Single swaps in a nanobody against the bacterial Killer protein

The target was the Killer protein from bacteria: MIKSLKHKGLEEFFNSGSTRGIQAAHANKLRMQLAALDTATVIEDMNIPGYRLHPLKGDRKGLWSITVNGNWRVTFEFTDGNVYIVNYEDYH

The starting nanobody, numbered sequentially along its chain, was: QLQLVESGGGLVQAGGSMRLSCAASRNIGDFPVGWHRQAPGKQRELVAKIKDDRTGYADSVKGRFTISRDNTKNTVYLQMNSLKVEDTAVYYCAAFNLERQELYWGQGTQVTVSS

Computed backbone of the complex, before any changes:
């Protein structure tokens, strides 16, 4: 289950459905991705077509990444069926 | 189109037990399913989840609630034991069609725990 979020706009969206702090065009995808994160029991449950699940390396080792749209990503830590430090980032 | 119907809610005394059912209008075999609840003045929260016979629980219900699935009846259950007044909420089931990226909600069932 999702235990913490880093991105404040994504946290507001997760808790209330408000799109104030996210791109409105991403709202449907983010809703599905957050539901997937909340229901995942092993990291392989996130290996969903189009998500491009992969681990991050170097300074970001210990994080996973999935693709929202274009250059936008959701990143997170996954430990024992729980999800931590969920972030919403633009990769350039 | 998928419809979900929750049933089994009602009034129960603290320390009691109750079983909720979520009946699907068609086969939802491999869909992730979650039970959520919303208490008055609080945000909706996921309390139990099931996928491929793997389960997970919120800390507030762990050891008291059990999610299970009967694929022959297209039904997911929530067994709630040792109920507390703080468990009072509307309980919703949700099913997630990952292939179509669709999330389906039931209309909810009220659970009221009295002291």
């Amino acid at each position: 289950m999702i235990k913490s979020l880093k991105h404040k706009g994504l946290e507001e969206f997760f808790n209330s459905g408000s799109t104030r702090g996210i791109q409105a065009a991403h709202a449907n995808k983010l809703r599905m991705q957050l539901a997937a994160l909340d229901t995942a029991t092993v990291i392989e449950d996130m290996n969903i077509p189009g998500y491009r699940l992969h681990p991050l390396k170097g300074d970001r080792k210990g994080l996973w990444s999935i693709t929202v749209n274009g250059n936008w990503r959701v990143t997170f830590e996954f430990t024992d069926g729980n999800v931590y430090i969920v972030n919403y980032e633009d990769y350039h | 189109q998928l419809q979900l119907v929750e049933s089994g809610g009602g009034l129960v005394q603290a320390g009691g037990s109750m079983r909720l059912s979520c009946a699907a209008s068609r086969n939802i075999g491999d869909f992730p399913v979650g039970w959520h609840r919303q208490a008055p003045g609080k945000q909706r929260e996921l309390v139990a989840k099931i996928k491929d016979d793997r389960t997970g629980y919120a800390d507030s219900v762990k050891g008291r609630f059990t999610i299970s699935r009967d694929n022959t009846k297209n039904t997911v259950y929530l067994q709630m034991n040792s109920l507390k007044v703080e468990d009072t909420a509307v309980y919703y089931c949700a099913a997630f069609n990952l292939e179509r990226q669709e999330l389906y909600w039931g209309q909810g069932t009220q659970v009221t725990v009295s002291s």

None of these nanobodies was made or assayed, so all structures and effects on binding are predictions.

1. The swap D30T, in the binder's CDR1, was predicted to be harmless, leaving the mutant about level with the starting design. Neither Asp30 nor the threonine that replaced it held a lasting contact with the target, which probably explains why removing the negative charge mattered so little. The starting sequence remained the working design.

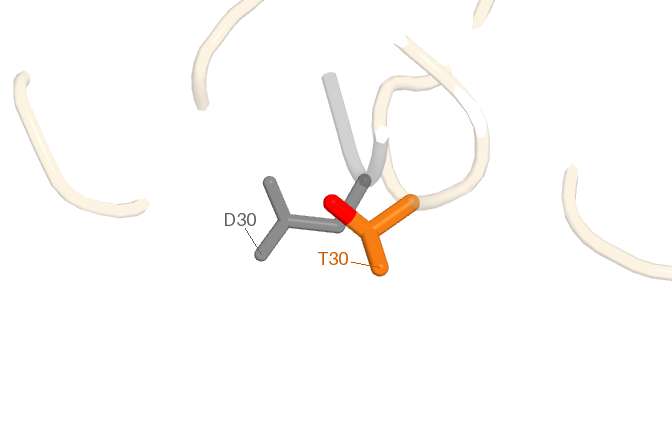
The D30T swap, with the old side chain in gray and the new one in orange; target residues, blue in the close-ups, are too distant to appear here. These views use one predicted model apiece and draw its polar contacts as dashes; the text follows the consensus of the predictions, so the two can differ.

2. With L103Y in CDR3, the mutant came out behind in the prediction. Leu103 had rested against Met32 on a helical stretch of the target, whereas the tyrosine lay against target Ala35 instead. Other contacts shifted too: among them, binder Leu98 moved from target Ile48 to Asp45, and binder Gln43 left target Asn15. The larger ring may have displaced the nanobody, and a new backbone hydrogen bond from binder Tyr57 to target Lys3 did not compensate. Leucine was retained.

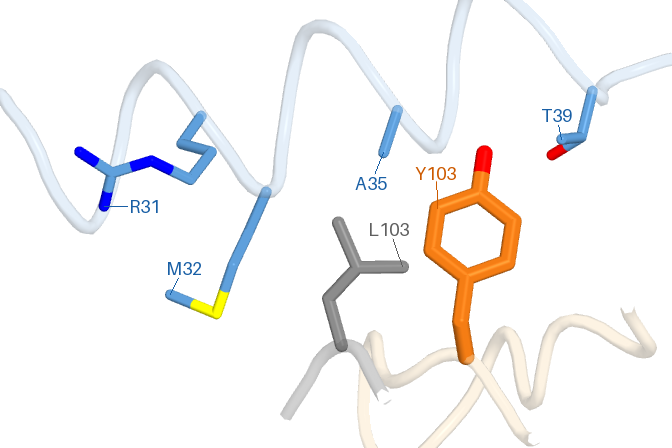
The L103Y swap beside target Arg31, Met32, Ala35 and Thr39.

3. G56F, in CDR2, was predicted to be severely damaging. Gly56 had only grazed target Met1, and with phenylalanine in its place the nanobody could not be positioned reliably on the target. Glycine takes up very little room and permits backbone angles that other residues disfavor, so either crowding or backbone strain could have been responsible. The swap was dropped.

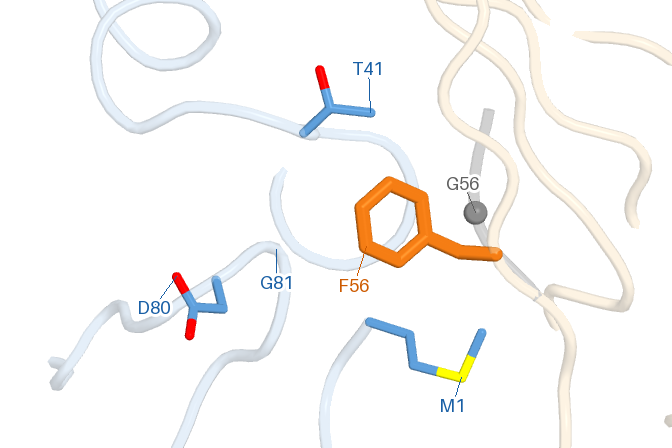
The G56F swap with target Met1, Thr41, Asp80 and Gly81.

4. The CDR2 mutant K51F was a poorer predicted binder than the working design and was set aside. Lys51 had both packed against target Asp45 and formed a salt bridge with it. Phenylalanine kept the packing but offered the carboxylate no opposite charge, and binder Phe96 also lost touch with target Ala35. A nonpolar ring was probably an unsuitable neighbor for this acidic part of the target.

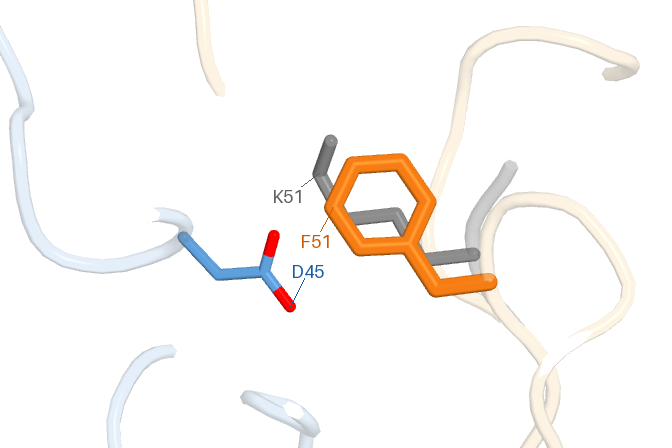
The K51F swap next to target Asp45.

5. P32R, in CDR1, was predicted to be tolerated, with no clear gain or loss. Pro32 had simply leaned on target Thr39. Arginine preserved that contact and added hydrogen bonds to Thr39 and to the backbone of target Ala36 and Asp45. The cost of immobilizing a long, charged side chain and stripping away its water may have canceled the value of those bonds. The working design kept its proline.

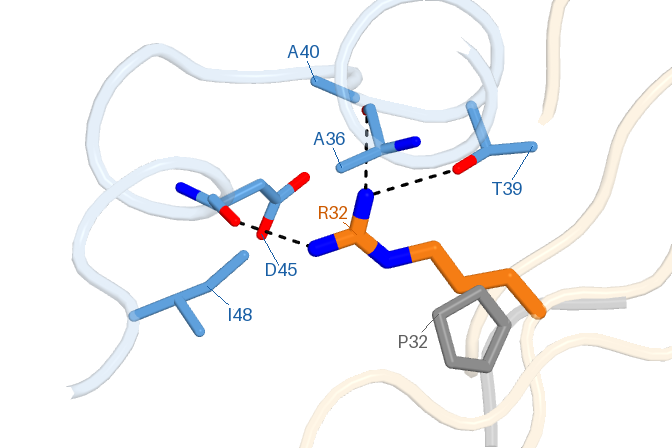
The P32R swap among target Ala36, Thr39, Ala40, Asp45 and Ile48.

6. The Y57E mutant, altered in CDR2, came out about even in the prediction and was not adopted. Tyrosine and glutamate each just brushed target Met1, suggesting that the side chain contributed little. The salt bridge between binder Lys51 and target Asp45 disappeared without an evident penalty, so the loss of that bridge alone may not account for the K51F result.

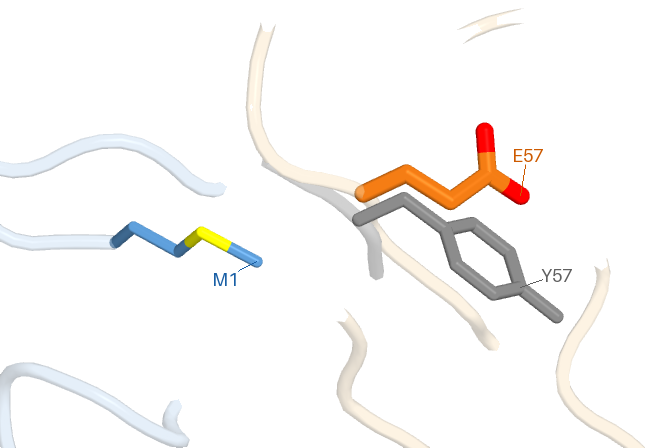
The Y57E swap near target Met1.

7. L98P, in CDR3, gave a better predicted binder. Proline packed against Ile48 in a target loop, just as leucine had. Nearby, binder Gln101 gained a hydrogen bond to the backbone of target Pro49, while binder Phe96 lost its contact with target Ala35. Because its ring restricts the backbone, proline may have steadied CDR3 in a useful shape while still presenting a nonpolar surface to the isoleucine. This mutant became the working design.

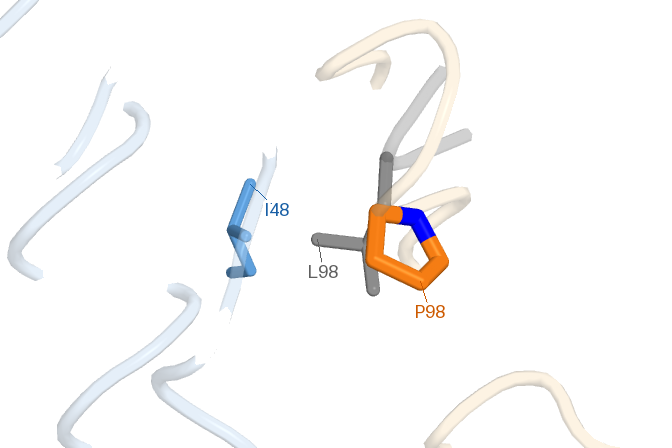
The L98P swap alongside target Ile48.

8. G56M, made in CDR2 of the new working design, came out far behind in the prediction. Where glycine had allowed a glancing approach to target Met1, methionine yielded no dependable model of the complex. Methionine is flexible and unbranched, so the trouble at this position did not seem peculiar to a rigid aromatic ring. Gly56 stayed.

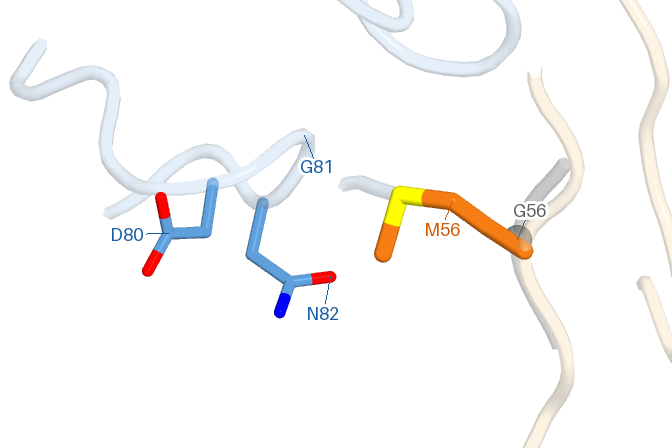
The G56M swap with target Asp80, Gly81 and Asn82.

9. G56F was tried again, now in the presence of Pro98, and the mutant was again expected to be a much weaker binder. The faint contact between Gly56 and target Met1 gave way to an uncertain placement of the whole nanobody. The change in CDR3 had apparently done nothing to accommodate phenylalanine in CDR2, and the swap was discarded.

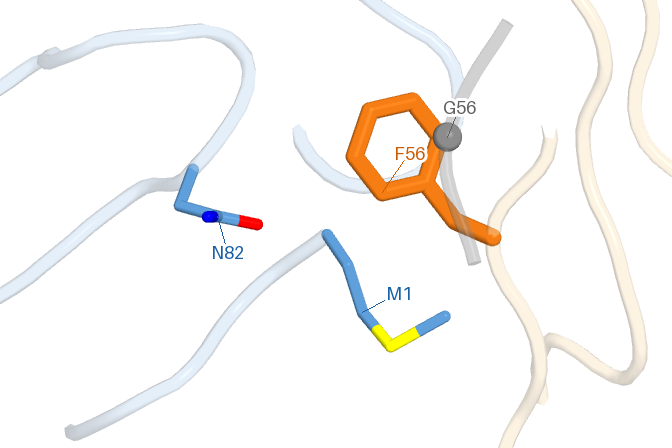
The G56F swap shown with target Met1 and Asn82.

10. Tryptophan at the same site, G56W, was predicted to be very harmful and was also rejected. No trustworthy binding arrangement emerged to compare with glycine's light touch on target Met1. Together, the mutants at position 56 showed that a residue with hardly any contact can still be difficult to replace. All the replacements were large, so they did not distinguish a need for space from a need for glycine's backbone freedom.

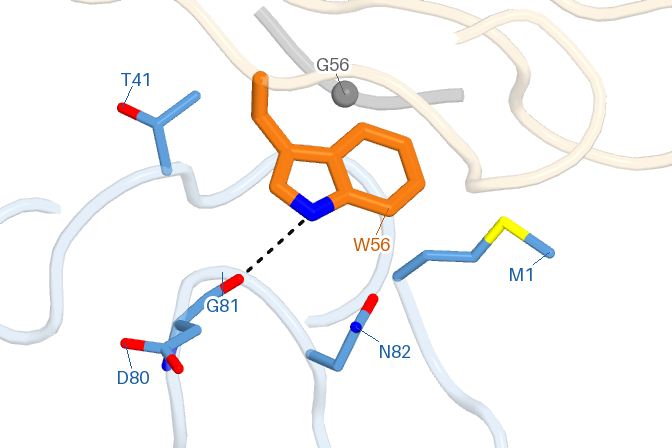
The G56W swap amid target Met1, Thr41, Asp80, Gly81 and Asn82.

11. The CDR3 swap F96V was expected to give a weaker binder. Phe96 had lain against Met32 and Ala36 on the target's helical surface, but the shorter valine only skimmed Met32, Ala35 and Thr39. Binder Gln101 also lost its packing against target Ile48 and Tyr51 and its hydrogen bond to the Pro49 backbone. The phenyl ring seemed both to cover a nonpolar patch and to support neighboring CDR3 contacts, and it was kept.

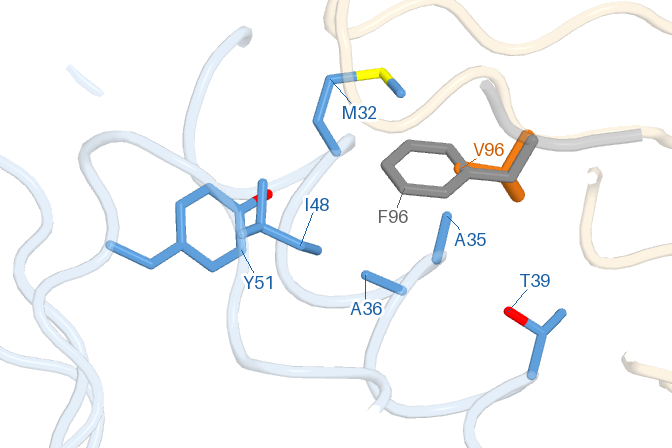
The F96V swap with target Met32, Ala35, Ala36, Thr39, Ile48 and Tyr51.

12. N97D, also in CDR3, made no appreciable difference to predicted binding. Although position 97 lay between two binder residues that touched the target, neither asparagine nor aspartate made a persistent contact of its own. The added negative charge presumably had no close target partner to attract or repel. The working design was unchanged.

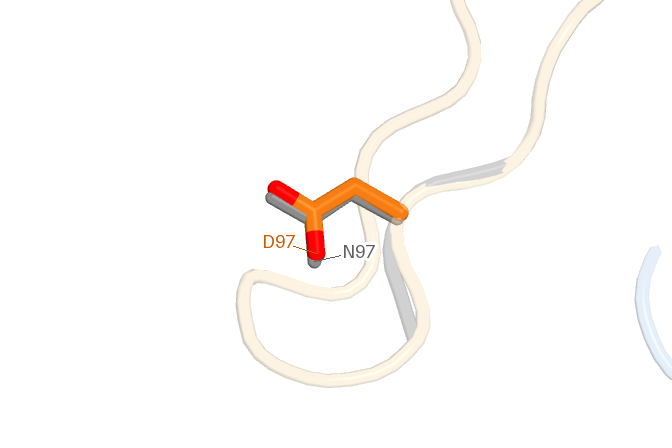
The N97D swap, with no target residue near enough to be shown.

13. With R54Y in CDR2, the nanobody became a far poorer predicted binder. In the working design, Arg54 packed along target loop residues Thr41 and Val42, hydrogen-bonded to Thr41 and formed a salt bridge with target Asp45. The tyrosine mutant could not be modelled on the target with any certainty. Tyrosine can pack and donate a hydrogen bond, but it probably could not substitute for arginine's flexible reach and positively charged tip. Arg54 was retained.

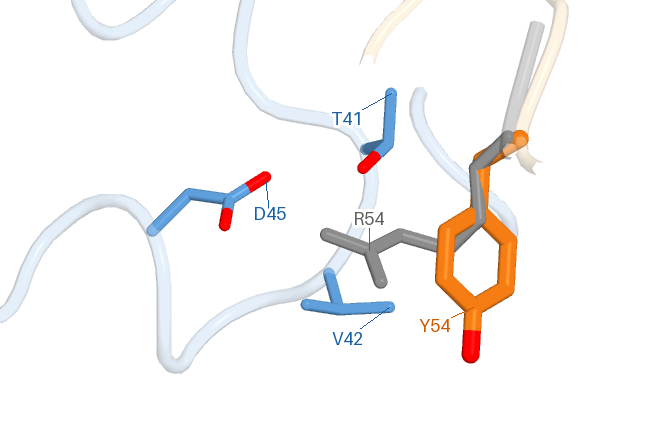
The R54Y swap beside target Thr41, Val42 and Asp45.

14. K49V, in CDR2, came out ahead in the prediction. Lys49 had packed against target Met1, Thr39 and Thr41 and hydrogen-bonded to the backbone of Asp38, Ala40 and Gly81. Valine kept only the packing with Met1 and Thr39. Elsewhere, binder Pro32, Phe96 and Gln101 picked up contacts with target Thr39, Ala35 and Met32, respectively, although Gln101 let go of Ile48 and Pro49. The lysine's hydrogen bonds may not have repaid the cost of burying its charge, and a compact nonpolar residue may have let the binder settle closer to the helix. Val49 joined Pro98 in the working design.

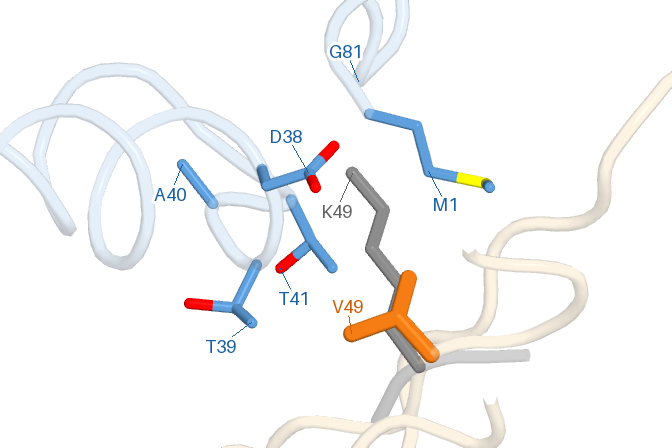
The K49V swap among target Met1, Asp38, Thr39, Ala40, Thr41 and Gly81.

15. The CDR2 swap R54I was predicted to be highly damaging. Arg54 had still been engaging target Thr41, Val42 and Asp45, and with isoleucine no reliable bound position was found. A short, branched hydrocarbon could supply neither the hydrogen bond nor the salt bridge. Taken with R54Y, this suggested that the site depended on arginine's combination of length and charge, so the arginine stayed.

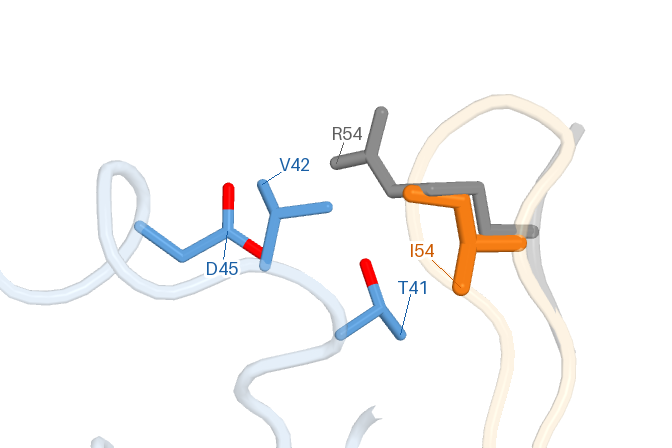
The R54I swap, with the mutant laid onto the earlier design's pose, near target Thr41, Val42 and Asp45.

16. L103I, in CDR3, was expected to be a weaker binder than the working design. Isoleucine touched target Met32 and Ala35 as leucine had, and binder framework residue Gln43 gained a contact with target Ser16. These contacts did not explain the decline. With tyrosine also disfavored here, the particular shape of leucine may have mattered, and Leu103 was kept.

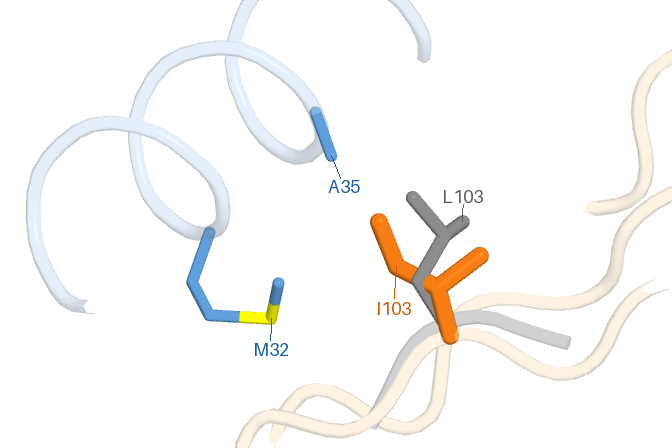
The L103I swap next to target Met32 and Ala35.

17. K51R, in CDR2, was predicted to be advantageous. By this stage Lys51 packed against target Asp45 without forming a salt bridge, and arginine restored the bridge while keeping the packing. Its broad guanidinium group can meet a carboxylate in a favorable hydrogen-bonding geometry, which may be why it outdid lysine where uncharged phenylalanine had fallen short. Arg51 was carried forward with Val49 and Pro98.

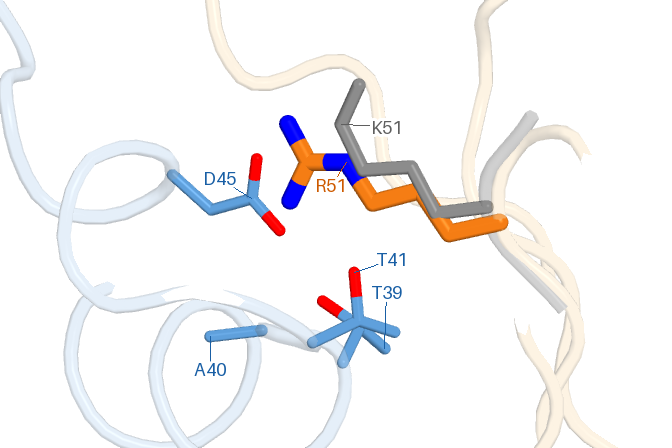
The K51R swap with target Thr39, Ala40, Thr41 and Asp45.

18. The CDR3 mutant F96M fell far behind in the prediction. Methionine reached the same target residues as phenylalanine, namely Met32, Ala35 and Ala36, but contacts were lost elsewhere. Binder Val49 parted from target Met1, binder Tyr57 lost its backbone hydrogen bond to target Lys3, and binder Gln101 no longer hydrogen-bonded to target Tyr51. As with F96V, the effects spread beyond the swapped residue, suggesting that the flat, rigid ring helped to seat the wider interface. Phe96 remained.

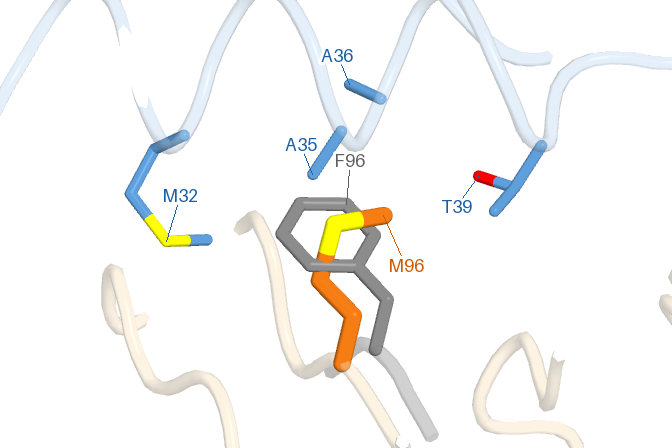
The F96M swap beside target Met32, Ala35, Ala36 and Thr39.

19. P32A, in CDR1, was predicted to be helpful. Alanine rested on target Thr39 as proline had, and the only other change was the loss of the backbone hydrogen bond from binder Tyr57 to target Lys3, so the contacts offered no reason for the gain. Relief of proline's backbone constraint is one possibility, although arginine here had brought no net benefit in the starting design. Ala32 entered the working design.

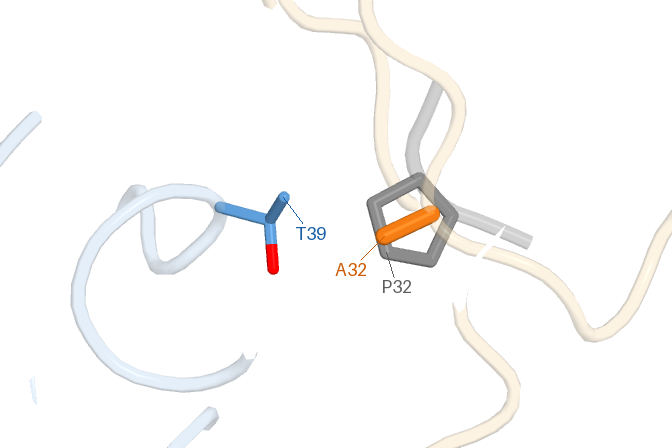
The P32A swap alongside target Thr39.

The best design overall combined P32A, K49V, K51R and L98P. It was a far better predicted binder than the starting nanobody, and its interface was modelled with confidence.

Its sequence was: QLQLVESGGGLVQAGGSMRLSCAASRNIGDFAVGWHRQAPGKQRELVAVIRDDRTGYADSVKGRFTISRDNTKNTVYLQMNSLKVEDTAVYYCAAFNPERQELYWGQGTQVTVSS

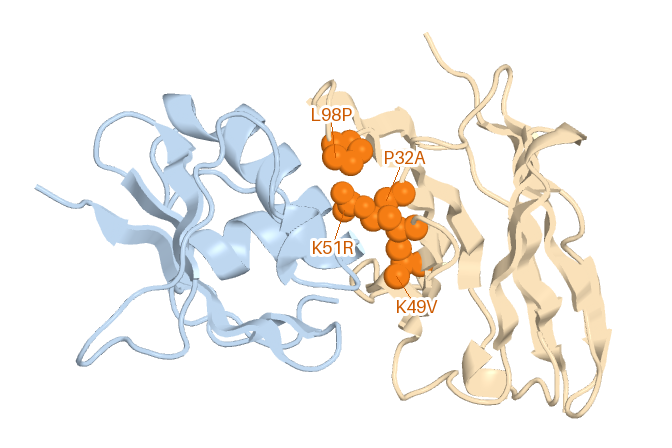
The whole final complex, with the target in pale blue, the binder in pale orange and the side chains that differ from the start as orange spheres.

Against the target's helical patch of Met32, Ala35 and Ala36, the predictions favored nonpolar side chains of specific shape: phenylalanine at binder position 96 and leucine at 103. Around target Thr39 they favored compact residues, with alanine at binder position 32 and valine at 49, the latter also meeting target Met1. Proline at binder position 98 suited the contact with target Ile48. Binder Gln101 against target Met32 and Tyr51, Leu46 against Met1 and Asp38, and Gln43 against Asn15 also formed part of the interface, but these positions were never varied.

Near the target's acidic Asp45, the predictions favored arginine at binder positions 51 and 54. Both formed salt bridges with it, perhaps offsetting the nearby negative charge of binder Asp52, and Arg54 also held target Thr41 and Val42. Binder position 56 was best left as glycine. The changes to avoid, on this computed evidence, were a large side chain at 56, an aromatic or aliphatic residue in place of Arg54, phenylalanine at 51, and other hydrophobic shapes at 96 or 103. Extra hydrogen bonds from long, charged side chains at 32 or 49 brought no predicted advantage.